The target was an archaeal protein containing a DUF1805 domain, and the sequence used may be only one domain of it. The site was a patch of helix and loop where basic side chains sit among hydrophobic ones, and the binder was a nanobody of 112 residues. All structures and outcomes described here are computational predictions, plausible but not verified by experiment.

Target sequence: MQIEMIGIQGKKALGVVIELGKAPIVLIRADLGFIMCGFLDISVANNIGETCAKVRGVASLDEILEKKVVEVSEEAMKLGVRQGMSGKEALLRMFR

Starting nanobody: EVQLVESGGGLVQAGGSLRLSCVASGITLSDDIHAWYRQPPGNERDWVATIVDEETQYADSVKGRFTVSRDNAKNTLYLQMNSLEPEDTATYYCWDKQEKIWGQGTLVTVSS

Backbone model:
Amino acid sequence: MQIEMIGIQGKKALGVVIELGKAPIVLIRADLGFIMCGFLDISVANNIGETCAKVRGVASLDEILEKKVVEVSEEAMKLGVRQGMSGKEALLRMFR
Amino acid sequence: EVQLVESGGGLVQAGGSLRLSCVASGITLSDDIHAWYRQPPGNERDWVATIVDEETQYADSVKGRFTVSRDNAKNTLYLQMNSLEPEDTATYYCWDKQEKIWGQGTLVTVSS
């Protein structure tokens, strides 16, 4: 299990990596929302009003920041998060 | 003093068009996330559109009918509303994420 504070352009986010049997859970939480690996179910997130985006094919905090967003929750869309942006770009839109 | 001031609202018949303006003072619009929201009478404030840099996103209910834009030289955010429907009746607000401020709103009434 890995838990660390990540500094991004003067802001702080919480990074979590939880090893599972085949692939890890990878998540970074900002003030308003989070980015997460392919285990994220966007339909569930939308039902409860979560601000989040999914980045597939990641096994580390560096990868989730570098690779592209493939799904975006409705609340995240309101902050300008879109498919095809990097996890880092998406996360930056989720700060206060 | 940091302010957002909306204008351009009014009464319009269904199928008509309006252009809303949001003039910012005390801040520069070019570096931030800006959005339009609306509050129908007696209801929650709903998201309409967002602009970040030159990229735009729209709520499904307005996509294809509304266009958000920004004129950085005039420090003004616009919402062009076409093919208006009675369901578009609401007070429209502009929003700046960085300063966490709202304008006072401008009322749009669409009659059938």

Numbering runs sequentially along each chain, not by an antibody scheme. The site comprised the target's M77, K78, L79 and R93 in helices and L32, G80, V81, R82, F95 and R96 in loops. Each mutant was made from the best design so far and compared with it.

The first mutant carried K97V in the nanobody's CDR3. K97 had rested against the target's L79 and made a hydrogen bond to the backbone of F95. The mutant scored below the starting design, and the model could not place it reliably. Valine has neither lysine's reach nor its amino group, which may have mattered in this setting.

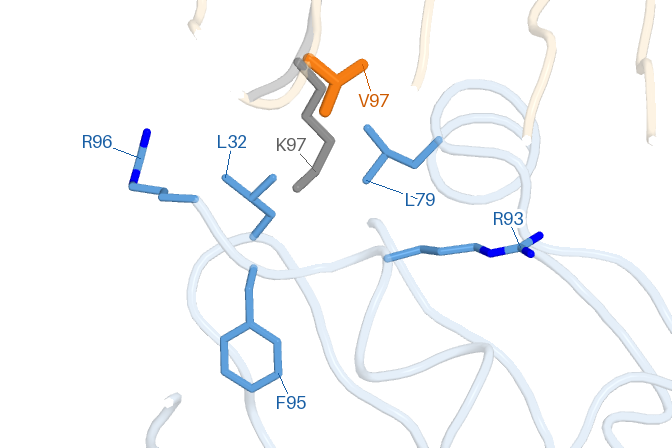
K97V laid onto the earlier pose near L79 and F95, with the old side chain gray, the new one orange and target residues blue. These views use one predicted model apiece and draw its polar contacts as dashes; the text goes by what most predictions agree on, which may be fewer bonds.

Next, K97V was paired with E55D in CDR2, where E55 had formed a salt bridge with the target's R82. The pair was predicted to weaken binding and gave no dependable pose. Shortening the acid did not make up for the valine here.

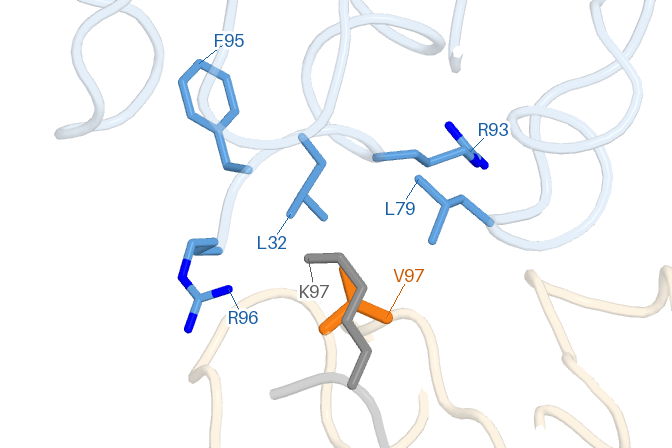
K97V from the double mutant, with target L79, F95 and R96.

K97T put a small hydroxyl-bearing residue in place of the lysine that touched the target's L79 and F95. It came out behind in the prediction, its position uncertain. Threonine can donate a hydrogen bond, but was perhaps too short to replace lysine's.

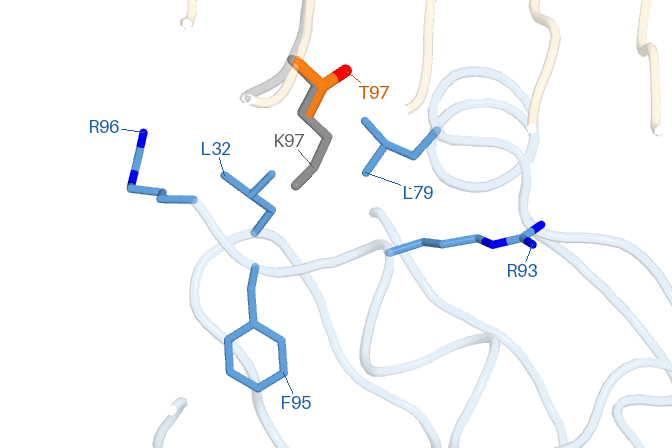
K97T on the earlier pose, near target L79 and F95.

T50S altered a CDR2 threonine that lay against the target's K78 and hydrogen-bonded to its backbone. This mutant scored below the start and did not settle on the site. Serine keeps the hydroxyl, so the missing methyl group probably helped with packing or with orienting that bond.

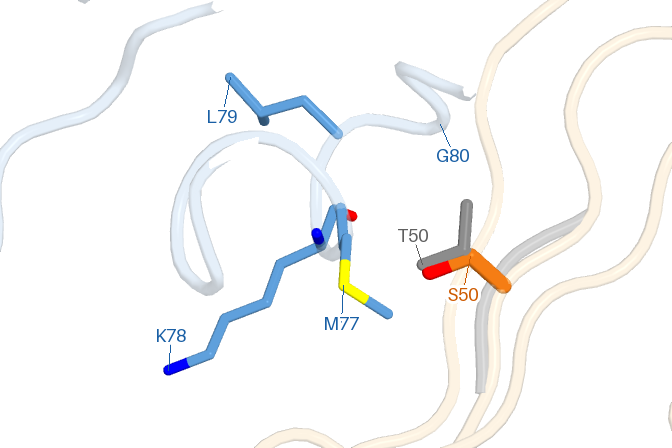
T50S on the earlier pose, beside target K78 and L79.

V52Q, also in CDR2, replaced a valine that leaned on the target's R93. Weaker binding was predicted, with no clear pose. The hydrocarbon part of an arginine is a useful packing surface, and a compact valine may have suited it better than a long, polar glutamine.

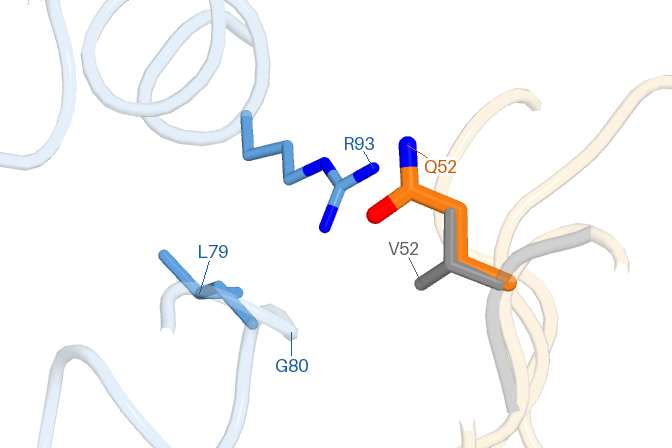
V52Q on the earlier pose, near target R93.

Q57E and Y58M came together in CDR2. Q57 had touched the target's M77 and hydrogen-bonded to the backbone of V81, while Y58 had no lasting contact. The double mutant came out behind in the prediction and could not be placed with confidence. This result alone could not apportion the loss.

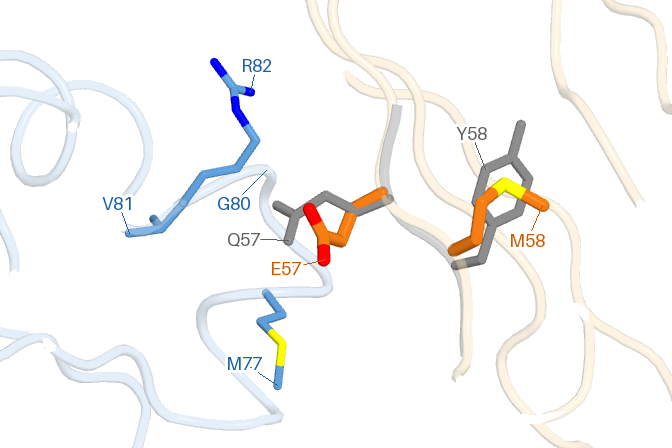
Q57E and Y58M, with target M77, G80, V81 and R82.

Q57E was then made alone, again changing the residue in contact with the target's M77 and V81. It scored below the start, with an unreliable pose, so the loss did not require Y58M. Glutamine's amide can donate a hydrogen bond to a backbone carbonyl, whereas a charged glutamate cannot, a likely explanation.

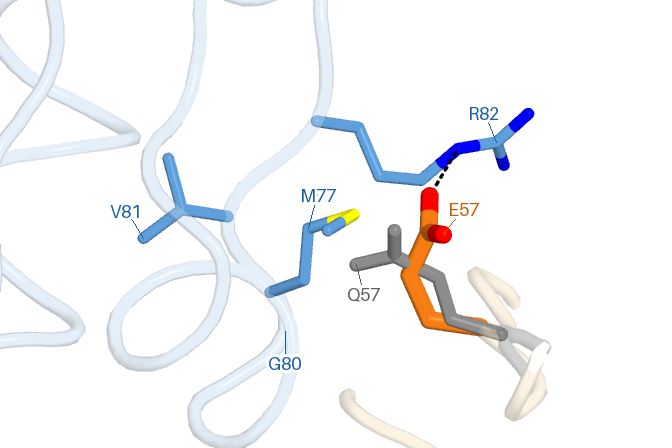
Q57E beside target M77 and V81.

K97I offered a larger hydrophobic replacement for the lysine next to the target's L79 and F95. It was predicted to weaken binding, and no trustworthy pose emerged. In the starting design, none of the three branched residues tried had made up for the lysine.

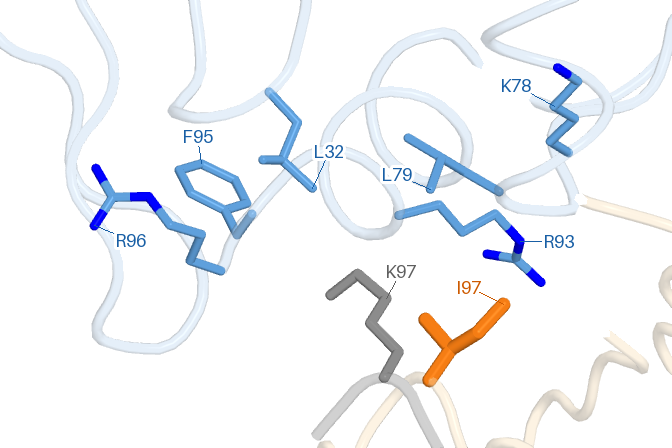
K97I, with target L32, L79 and F95.

K100Q removed the charge from a CDR3 lysine that lay against the target's R96. This mutant scored above the start and became the best design so far. Q100 only grazed R96, while the nanobody's Q57 gained contact with the target's G80. Relief of repulsion between lysine and arginine was a plausible cause.

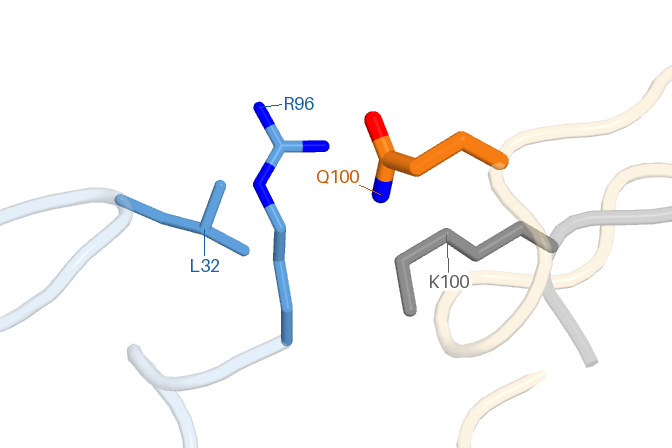
K100Q, with target L32 and R96.

E55D and K97V were then combined on the design carrying Q100. There, E55 formed salt bridges with the target's R82 and R93 but lay near the like-charged E89, and K97 touched L32 and L79 and bonded to the F95 backbone. The pair came out ahead in the prediction and was kept. D55 held both salt bridges without the close approach to E89. V97 retained only the L79 contact, and the nanobody's Q98 now rested on R96. A shorter acid may have eased repulsion, and losing the lysine removed positive charge from a basic site, but neither mutation could be credited alone. The same pair had lost when position 100 was lysine, so its value depended on the background.

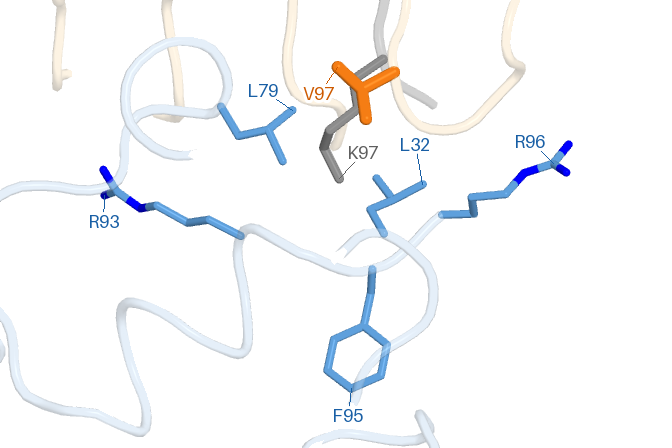
K97V from this double mutant, with target L32, L79, F95 and R96.

D55A removed the carboxylate that paired with the target's R82 and R93. Binding was predicted to weaken greatly, and the pose became uncertain. Alanine cannot form salt bridges, which suggests that these were an important anchor.

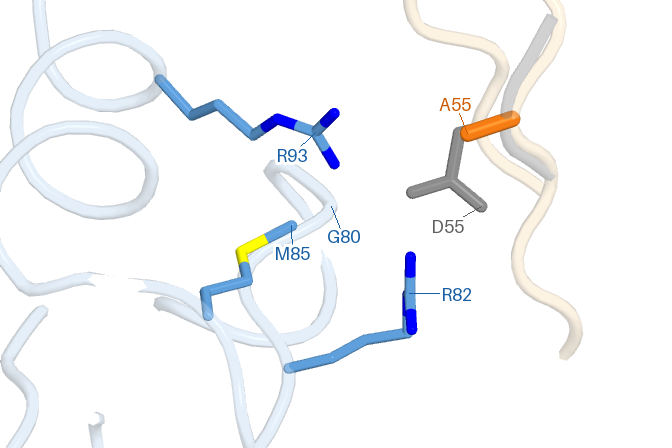
D55A on the earlier pose, near target R82 and R93.

V52I added one carbon to the valine resting on the target's R93. The mutant scored far below the best design so far and found no stable placement. Since glutamine had also lost here, the space probably allowed little beyond valine, whatever the polarity.

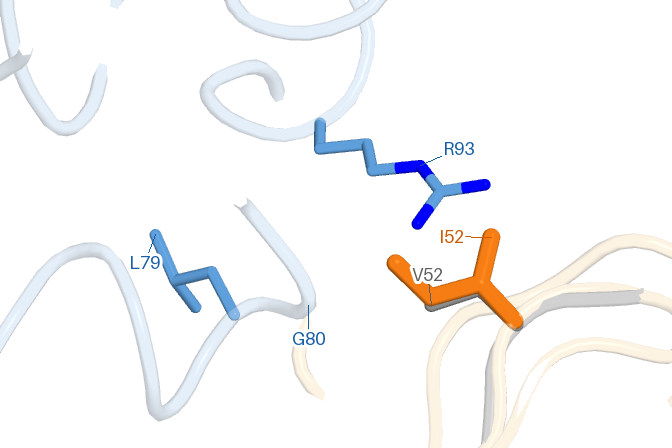
V52I on the earlier pose, near target L79 and R93.

T50F put an aromatic ring in place of the threonine that touched the target's K78 and bonded to its backbone. It came out far behind in the prediction, without a credible pose. Phenylalanine lacks the hydroxyl and was probably too bulky so near the target's main chain.

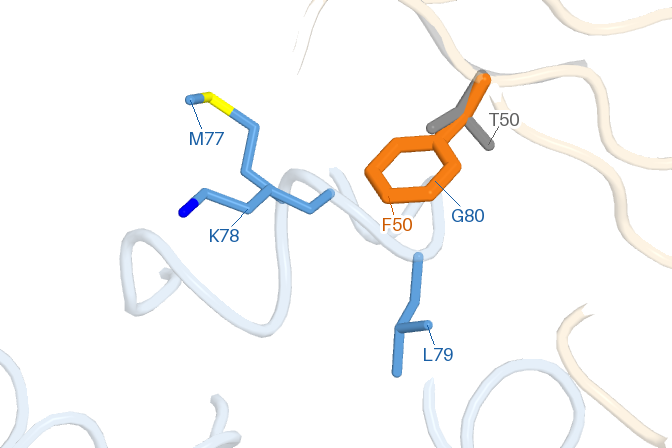
T50F on the earlier pose, beside target K78, L79 and G80.

Q100D placed an acid where the glutamine by then lay against the target's R96. Much weaker binding was predicted, and the model could not position the mutant reliably. Charge alone would have suggested a gain, and the contacts did not explain the loss. Aspartate may have been too short, or may have disturbed the loop.

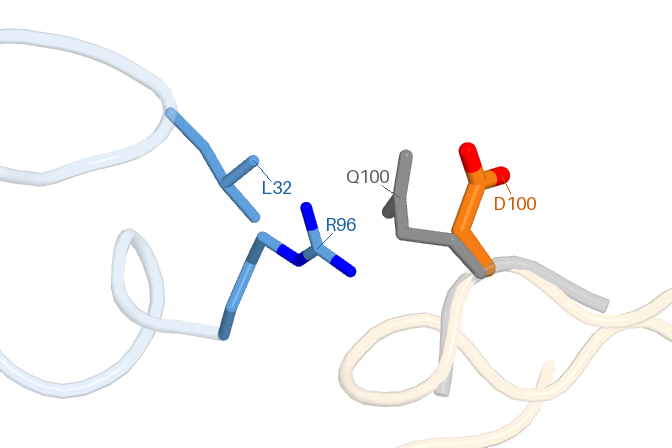
Q100D on the earlier pose, with target L32 and R96.

T50Y exchanged the threonine at the target's K78 for a ring bearing a hydroxyl. It scored far below the best design so far, its placement unresolved. Tyrosine's hydroxyl sits much farther out and was unlikely to reproduce the close backbone bond.

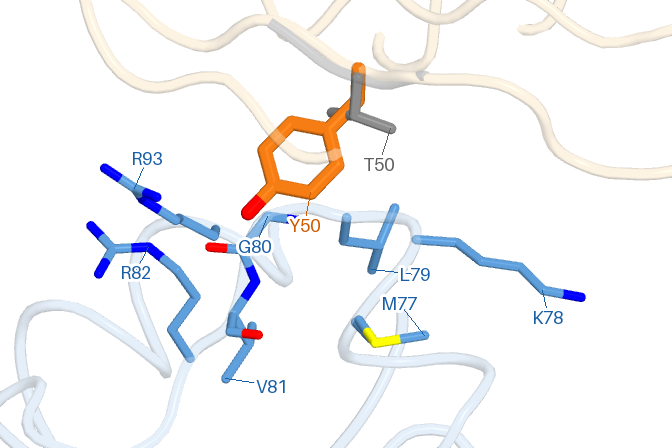
T50Y on the earlier pose, with target K78, L79, R82 and R93.

I33T in CDR1 was combined with E99Y in CDR3. I33 had lain against the target's R93, and E99 had no persistent contact. Together they came out far behind in the prediction and yielded no firm pose. Lost hydrophobic packing or lost negative charge could have been responsible, and the two were not separated.

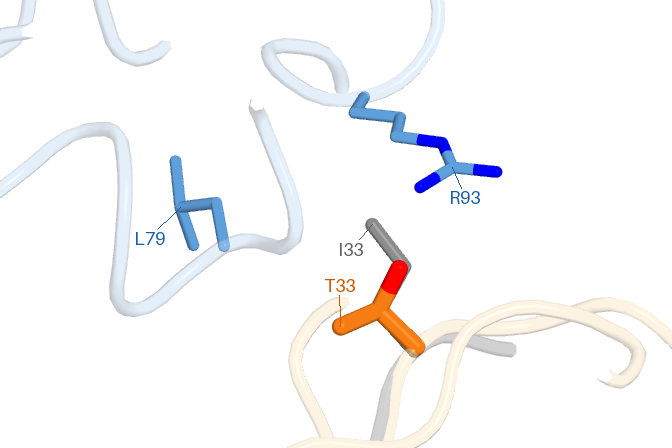
I33T on the earlier pose, near target L79 and R93.

T50S was tried on the current background, where the threonine still touched and bonded to the target's K78. It was predicted to weaken binding sharply, again with a doubtful pose. All the replacements here pointed to a need for both threonine's hydroxyl and its exact shape.

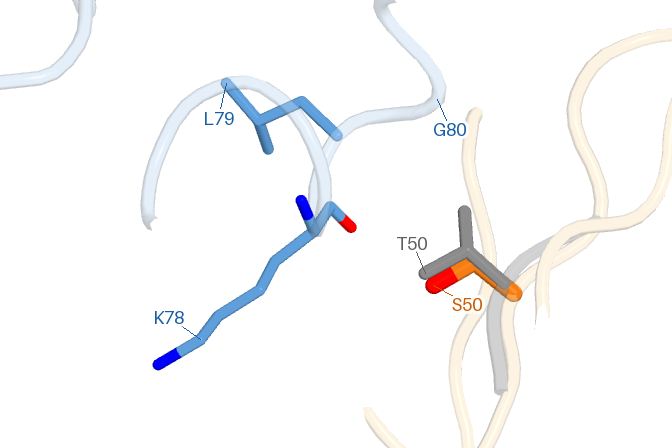
T50S on the earlier pose, with target K78, L79 and G80.

H34N changed a CDR1 histidine that had no regular contact with the target. The mutant scored above the best design so far and took its place. N34 also stayed clear of the target, but the nanobody's Q98 gained a hydrogen bond from its backbone to the target's R96. The effect was presumably indirect, perhaps a small shift in how CDR3 was supported.

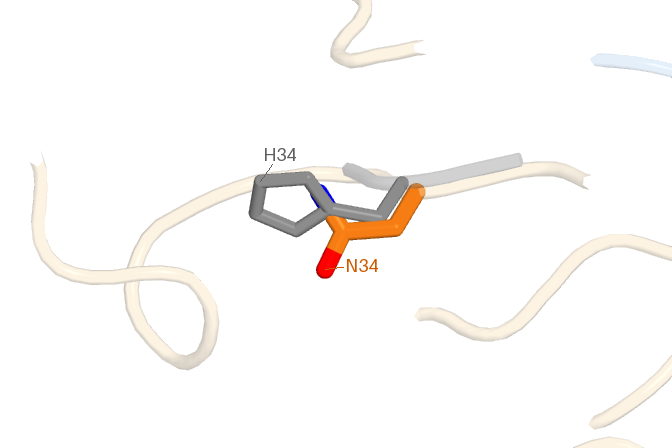
H34N, with no target residue near enough to be drawn.

D55E and V97Y enlarged the aspartate paired with the target's R82 and R93 and the valine touching L79. This mutant came out far behind in the prediction, with no convincing pose. Glutamate may have brought back the repulsion from the target's E89, or tyrosine may have crowded the interface, but neither was isolated.

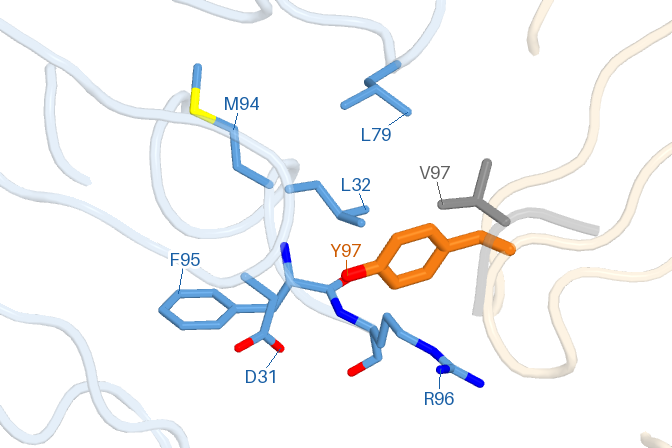
V97Y on the earlier pose, among target L32, L79, F95 and R96.

The best design overall carried H34N, E55D, K97V and K100Q. It scored far above the start, although the model was only moderately confident of its interface.

Final nanobody: EVQLVESGGGLVQAGGSLRLSCVASGITLSDDINAWYRQPPGNERDWVATIVDEDTQYADSVKGRFTVSRDNAKNTLYLQMNSLEPEDTATYYCWDVQEQIWGQGTLVTVSS

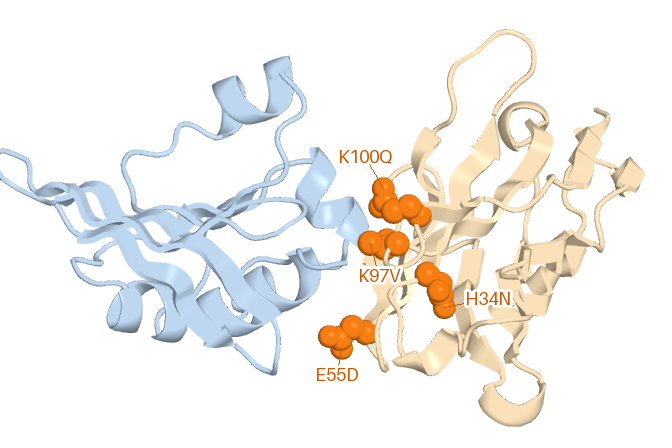
The final complex, target pale blue and nanobody pale orange, with side chains that differ from the start as orange spheres.

The predictions favored a binder that meets this basic site with one well-placed acid, compact packing and hydrogen bonds to the target's backbone. On the nanobody, position 55 called for an acid, aspartate in the best design, to pair with the target's R82 and R93. T50 bonded to the K78 backbone, and the neutral amide of Q57 to the backbones of M77 and V81. Nonpolar contacts came from V52 on R93, I33 on L79 and R93, and framework W47 on K78. In CDR3, Q98 engaged the target's F95 and R96, and neutral Q100 suited R96 better than lysine or aspartate. Valine at 97, touching L79, was favored only alongside D55 and Q100, while asparagine at 34 helped without touching the target.

The predictions argued against removing the acid at 55, enlarging V52, making T50 either smaller or aromatic, and adding acids at 57 or 100 merely because the site is rich in arginine.